Biochemist: The target is an anti-sigma factor antagonist from Gammaproteobacteria.

Its sequence is: MRYEISQQGNSTVLQVNEERFDAKLAPQFREVLETLTPDLSPNVVLDISNVKFMDSSGLGAVMGVYKMLRDKKIAVANAQKPVQDLFKLTRMDRLIKTYTSVDEALATAV

The starting nanobody is: QVQLVESGGGLVQAGGSLRLSCAASGFTSVVFRSAWFRRAPGKEREFVAYIRLASGSTEYTDSVKGRFTISRDHAKNTVSLQMNSLRPEDTAVYYCAKMVYMGSGEIWYWGQGTRVTVSA

Predicted starting complex, target first:
């Protein structure tokens, strides 16, 4: 999985640099977050601005990481409309806060 | 170009102290861990200490606990190792190491090392 990672204050930002978040990406995403776990800040922002498509496997991977990182505050930023609609339909947006931008997510995590 | 430059090594009598420093430049990725390793003559490199830069938590090898302290200096790219109550067994080349995450996992960068000699 292609990604970029940064830290600002008590937040880690993980940008997913893939267009499809599907069954091929899902295990790679889990593995990356599992590897990063010892070094994550208390607040974690998943920047999915590049993701054009997500299926049930992608959604399951995000939920799996949410459960794995129970001691952290997890948020999603920059979801494109099709992914936003999937989050709302499945009620994932009730469990994981979503923001229109990374800057907005970082401002509320302080 | 990533560069790690150690300083503060030298010759010291047993029971003495040294402070090693590591200056870093050229990183384009966030550094997540800073560490010190050492290599005694004829041995493999061994772990001495590290610090997780996100949390500030530290770990030490058993033989240096209570004598060595890893800390961040005034800048996040500057890490020090305070070595107290030095013993002849601490004689080694000491290496600064820094870890970043890249898509395939952990990538470690290494300095050239600084020699520490502890005389009886």
């Amino acid at each position: 999985m292609r990604y970029e990672i940064s830290q600002q204050g008590n937040s880690t930002v993980l940008q997913v640099n893939e267009e499809r978040f599907d069954a091929k990406l899902a295990p790679q995403f889990r593995e990356v977050l599992e590897t990063l776990t010892p070094d994550l800040s208390p607040n974690v922002v998943l920047d999915i601005s590049n993701v054009k498509f997500m299926d049930s496997s992608g959604l399951g991977a995000v939920m799996g990481v949410y459960k794995m990182l129970r001691d952290k505050k997890i948020a999603v930023a920059n979801a494109q409309k099709p992914v936003q609609d999937l989050f709302k339909l499945t009620r994932m947006d009730r469990l994981i806060k979503t923001y229109t931008s990374v800057d907005e997510a970082l401002a509320t995590a302080v | 170009q990533v560069q790690l430059v150690e300083s503060g090594g030298g010759l010291v009598q047993a029971g003495g102290s040294l402070r090693l420093s590591c200056a870093a430049s050229g990183f384009t990725s966030v550094v997540f861990r800073s560490a010190w390793f050492r290599r005694a003559p004829g041995k493999e490199r061994e772990f001495v200490a590290y610090i997780r830069l996100a949390s500030g938590s530290t770990e030490y090898t058993d033989s240096v606990k209570g004598r060595f302290t890893i800390s961040r200096d005034h800048a996040k790219n500057t890490v020090s190792l305070q070595m107290n109550s030095l013993r002849p067994e601490d004689t080694a080349v000491y290496y600064c190491a820094k870890m970043v995450y890249m898509g395939s996992g952990e990538i470690w960068y290494w300095g050239q090392g600084t020699r520490v000699t502890v005389s009886a």

Structural biologist: Every structure and every effect on binding here is a computational prediction, not a measurement.

Biochemist: Can I order the nanobody edit V30T without worrying about losing binding?

Structural biologist: Yes, binding is predicted to improve, so this becomes the current lead. In CDR1, valine rests against target S6. Threonine also reaches Q7, and binder F32 gains contact with S6. A similarly sized side chain with a hydroxyl plausibly suits this polar stretch of strand.

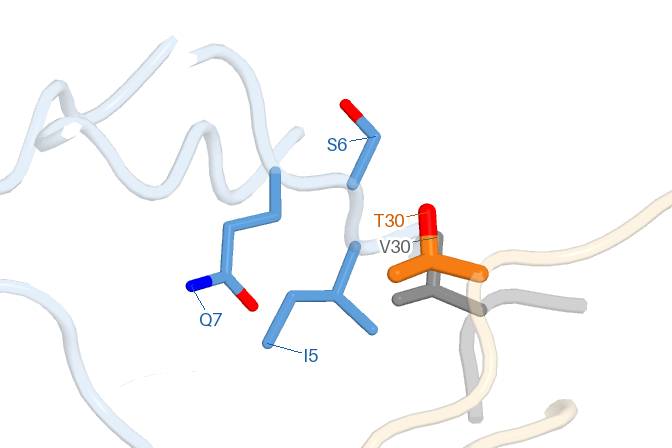
V30T beside target I5, S6 and Q7, with the old side chain gray, the new one orange and target residues blue. In every panel, a dashed line is a polar contact in that particular model; a bond that most other predictions lack is treated as absent in the text.

Biochemist: Is the variant with Y101T and E106D an improvement over the current lead?

Structural biologist: No, it's a large predicted step backward. In CDR3, Y101 lies against target I5, L36 and D39 and hydrogen-bonds to D39, while E106 has no stable contact. The variant cannot be placed reliably. I suspect the lost ring, but the edits aren't separated.

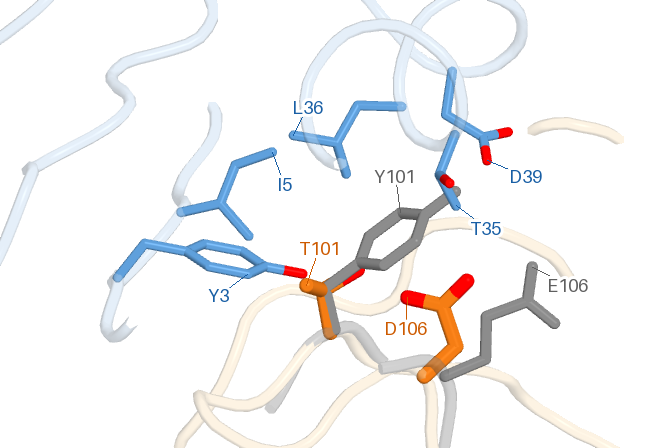
Y101T and E106D overlaid on the earlier pose, near target I5, L36 and D39.

Biochemist: Does Y101F give the target a stronger partner?

Structural biologist: No, an equivalent one in the prediction, so tyrosine stays. Phenylalanine still meets target I5, L36 and D39, although the hydrogen bond goes and binder F32 loses contact with D39. The hydroxyl appears dispensable.

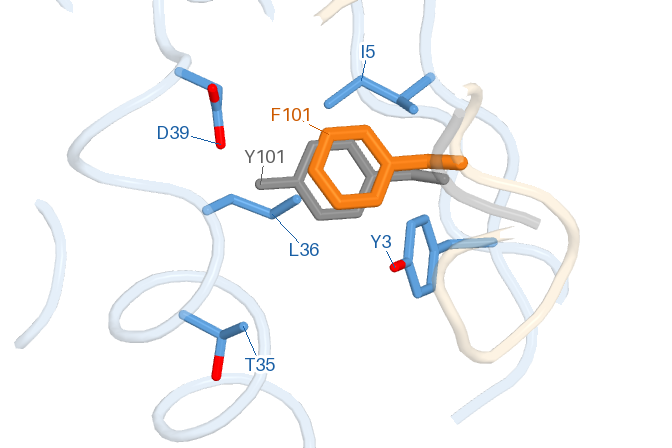
Y101F near target I5, L36 and D39.

Biochemist: Should R33D go into the affinity-maturation round?

Structural biologist: No, it's predicted to undermine binding severely. R33 in CDR1 forms a salt bridge with D39 on a target helix. With aspartate, no dependable binding mode emerges, probably because an attraction gives way to two facing negative charges.

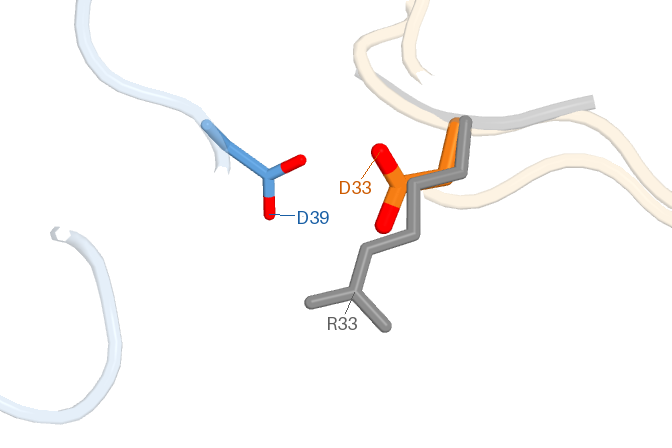
R33D overlaid on the earlier pose, beside target D39.

Biochemist: Can I order G103S without risking binding?

Structural biologist: Yes, binding is expected to improve, and it joins V30T in the current lead. This CDR3 glycine hydrogen-bonds to target Y3 through its own backbone, whereas serine bonds to the backbone of Y3. Its small hydroxyl suits an exposed strand backbone, and replacing glycine may also steady the loop.

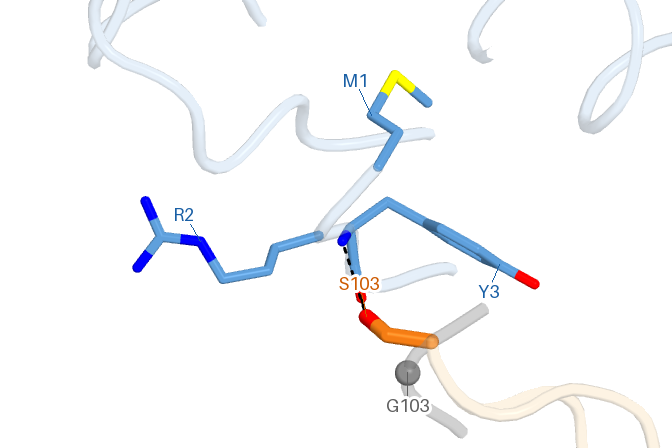
G103S beside target M1, R2 and Y3.

Biochemist: Is S103V an improvement on that?

Structural biologist: No, modelled binding falls sharply. The hydrogen bond disappears, and valine only grazes target M1 and Y3. It has no hydroxyl, and its branched shape may fit poorly where glycine and serine are accommodated.

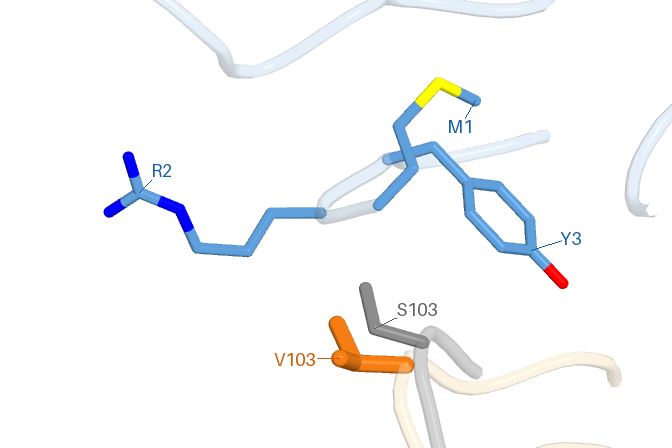
S103V beside target M1, R2 and Y3.

Biochemist: Do F32I and R33Y together make a stronger partner?

Structural biologist: No, a far weaker one by prediction. In CDR1, F32 spans target I5, S6, Q7 and D39, while R33 pairs with D39's charge. The variant has no trustworthy pose. Losing either the ring at 32 or the charge at 33 could be responsible.

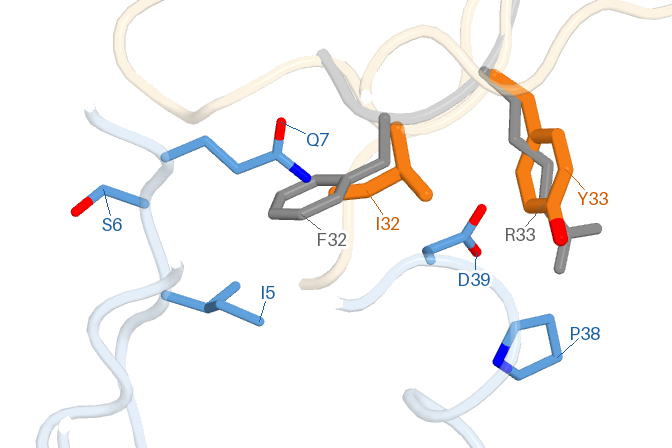
F32I and R33Y overlaid on the earlier pose, near target I5, S6, Q7 and D39.

Biochemist: With S103 now in place, should Y101F go into affinity maturation?

Structural biologist: It's optional, since computed binding is about the same, and the current lead keeps tyrosine. Phenylalanine retains target L36 and D39 and adds I5, but the hydrogen bond and binder F32's contact with D39 are lost. Again, the ring seems to matter more than the hydroxyl.

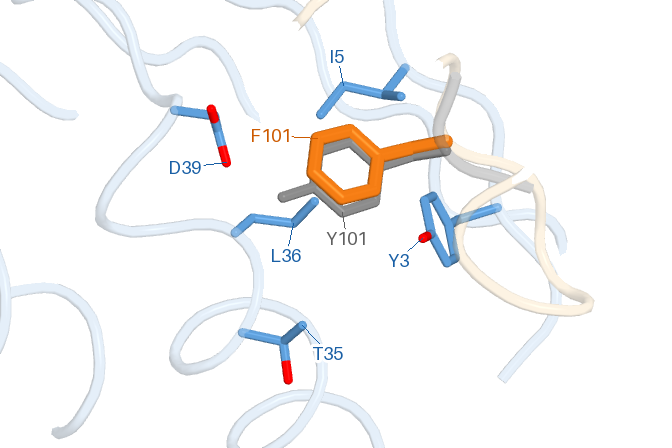
Y101F among target Y3, I5, T35, L36 and D39.

Biochemist: Can I order T30R and expect to keep binding?

Structural biologist: No, predicted binding drops steeply. T30 sits against target S6 and Q7 and, in the current lead, hydrogen-bonds to Q7's backbone. With arginine, the nanobody's placement becomes uncertain. A long, charged side chain probably cannot reproduce that close fit.

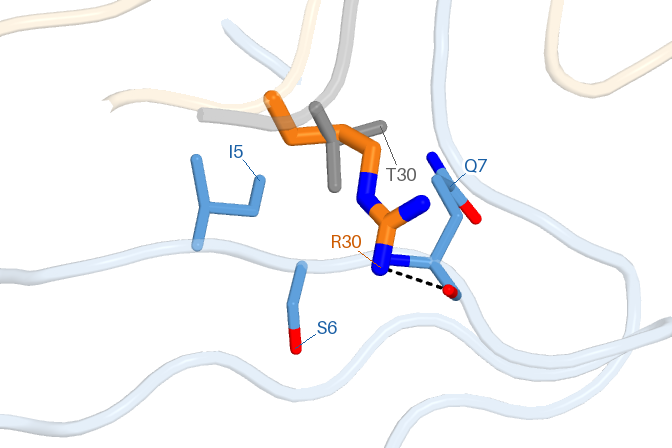
T30R beside target I5, S6 and Q7.

Biochemist: Does Y101V with M102V improve on the current lead?

Structural biologist: No, it's a predicted step backward. V101 touches target Y3, I5 and L36 but gives up tyrosine's packing and hydrogen bond with D39. Binder position 102 keeps its backbone bond to target Y3. That points toward the missing ring, though M102V may contribute.

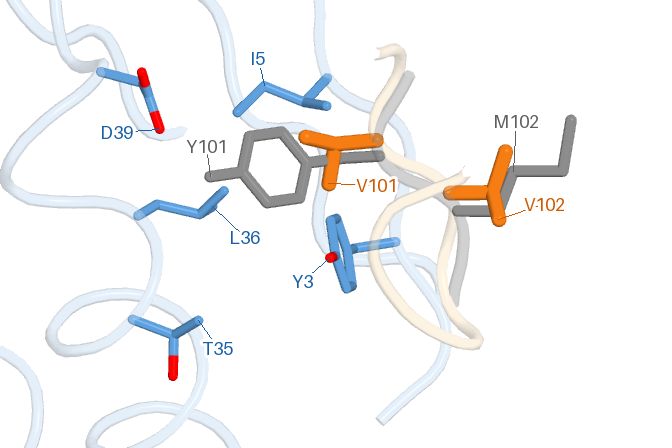
Y101V and M102V near target Y3, I5, L36 and D39.

Biochemist: Does Y101R give the target a stronger partner?

Structural biologist: No, a weaker one as modelled. Arginine keeps contact with target L36 and replaces the hydrogen bond to D39 with a salt bridge. Binder R33 and R52 already pair with that aspartate, so another charge may not repay the loss of aromatic packing.

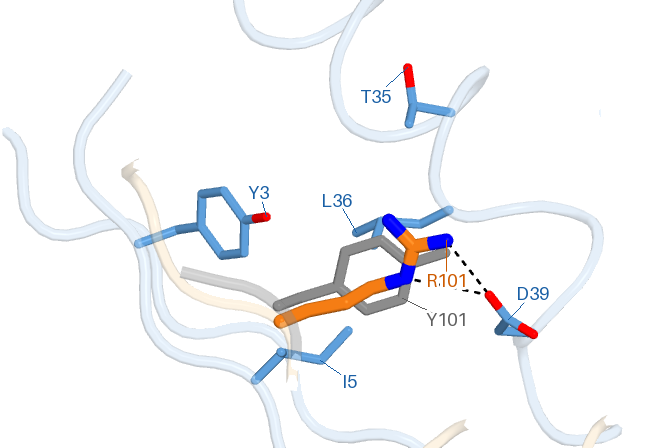
Y101R near target I5, L36 and D39.

Biochemist: Does R33L belong in the maturation round?

Structural biologist: No, it's expected to weaken binding. Leucine loses the salt bridge to target D39 and finds no lasting contact, although binder A54 now touches D39. The penalty is milder than with aspartate, consistent with removing a useful charge rather than reversing it.

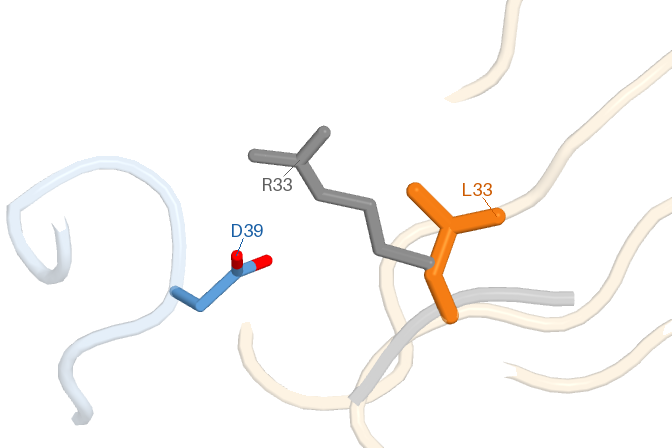
R33L beside target D39.

Biochemist: Can I order R52S without losing binding?

Structural biologist: No, binding is predicted to drop. R52 in CDR2 leans on target P38 and forms a salt bridge with D39. Serine hydrogen-bonds to D39, and binder S55 gains a bond to P38's backbone, but these apparently cannot replace arginine's reach and charge.

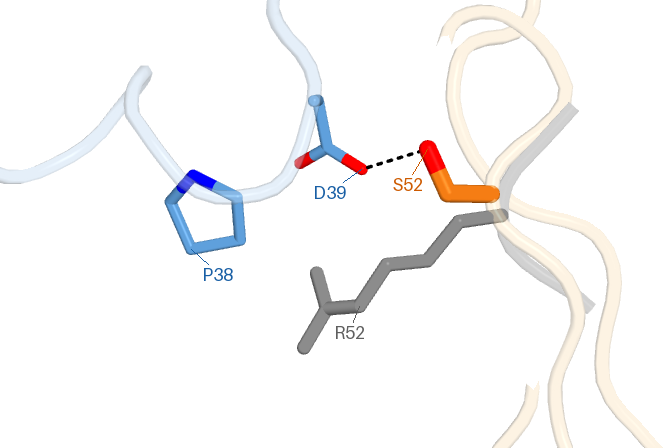
R52S beside target P38 and D39.

Biochemist: Is the variant with T30Y and F32V an improvement?

Structural biologist: No, it's a major predicted setback. Y30 covers target I5, S6 and Q7 but lacks threonine's bond to the Q7 backbone, while V32 leaves that strand and retains only D39. Binder Y101 gains target T35, and binder M102 loses its bond to Y3. A ring at 30 seemingly cannot stand in for one at 32, though either edit could do the damage.

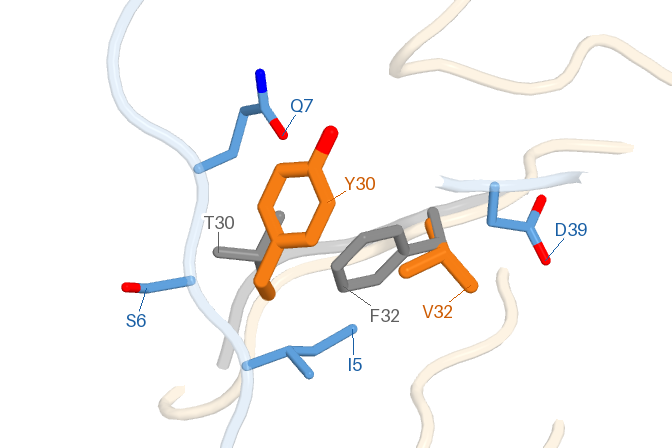
T30Y and F32V near target I5, S6, Q7 and D39.

Biochemist: Does A54V make a stronger partner?

Structural biologist: Yes, a stronger one by prediction, and it joins V30T and G103S in the current lead. This CDR2 alanine only brushes target Q7, D39, L40 and S41. Valine settles against Q7 and S41, while binder F32 lets go of Q7. The added bulk probably fills space that alanine leaves open.

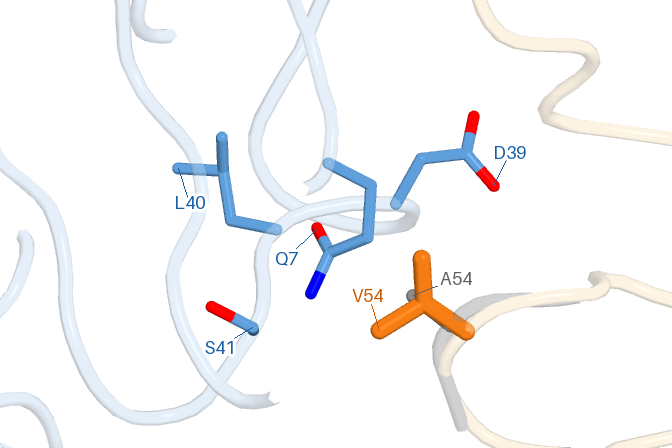
A54V among target Q7, D39, L40 and S41.

Biochemist: Should M102R and E106P go into affinity maturation?

Structural biologist: Yes, together they boost predicted binding, and both enter the current lead. The contacts don't explain it: binder position 102 keeps its backbone bond to target Y3, and 106 has no consistent contact before or after. Proline might stiffen CDR3, or the more positive charge might help, but neither edit can be credited alone.

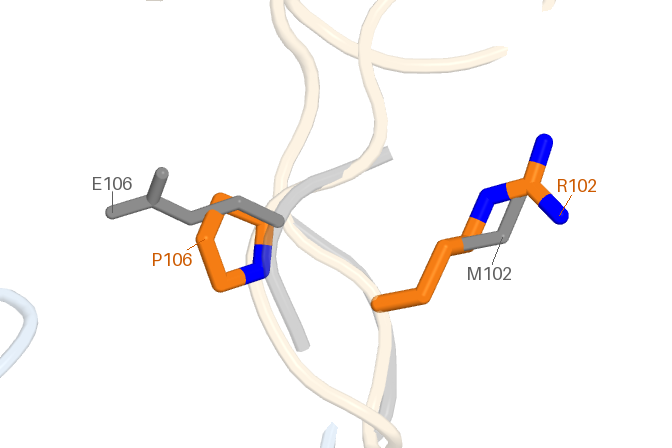
M102R and E106P, with no target residue close enough to be drawn.

Biochemist: Can I order F32I with R102L without worrying about binding?

Structural biologist: No, expect a large drop, so the current lead stands. Before the edits, F32 contacts target I5, S6 and D39, and R102's backbone bonds to target Y3. Afterward, no convincing pose emerges. Every variant replacing F32 fares much worse, which suggests its ring matters, but each carries another edit too.

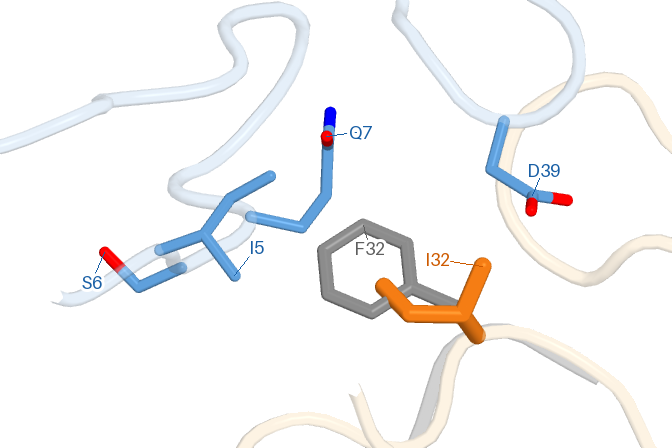
F32I overlaid on the earlier pose, near target I5, S6, Q7 and D39.

Biochemist: Which design ranks best overall?

Structural biologist: The one carrying V30T, A54V, M102R, G103S and E106P. Its predicted binding is far better than the starting nanobody's, and its interface is modelled with confidence.

Its sequence is: QVQLVESGGGLVQAGGSLRLSCAASGFTSTVFRSAWFRRAPGKEREFVAYIRLVSGSTEYTDSVKGRFTISRDHAKNTVSLQMNSLRPEDTAVYYCAKMVYRSSGPIWYWGQGTRVTVSA

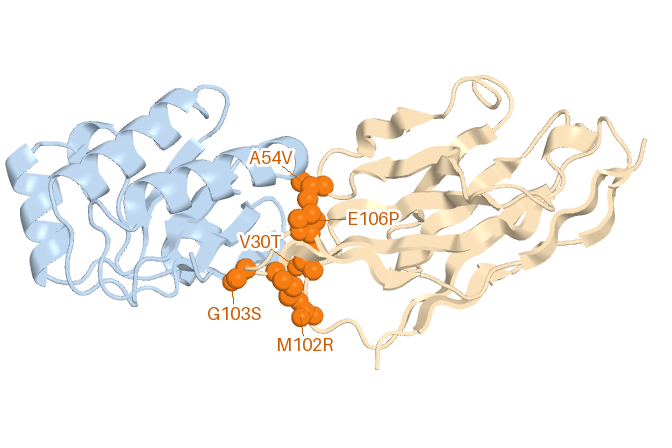
The final complex, with the target pale blue, the binder pale orange and side chains that differ from the start as orange spheres.

Biochemist: So what does this target want from a binder?

Structural biologist: The predictions favor arginines at binder positions 33 and 52, both pairing with target D39. They favor an aromatic ring at 101, either tyrosine or phenylalanine, against target I5, L36 and D39, and probably phenylalanine at 32, bridging strand and helix.

Along the target's strand, small hydroxyl-bearing residues do best: binder T30 and S103 bond to the backbones of target Q7 and Y3. Valine at 54 adds packing against target Q7 and S41. Binder position 102 holds Y3 through its backbone, and arginine there is favored together with proline at 106.

The predictions argue against removing the positive charge at 33 or 52, and especially against reversing it at 33. They also disfavor arginine at 30, valine at 103, and variants that give up the ring at 32 or 101.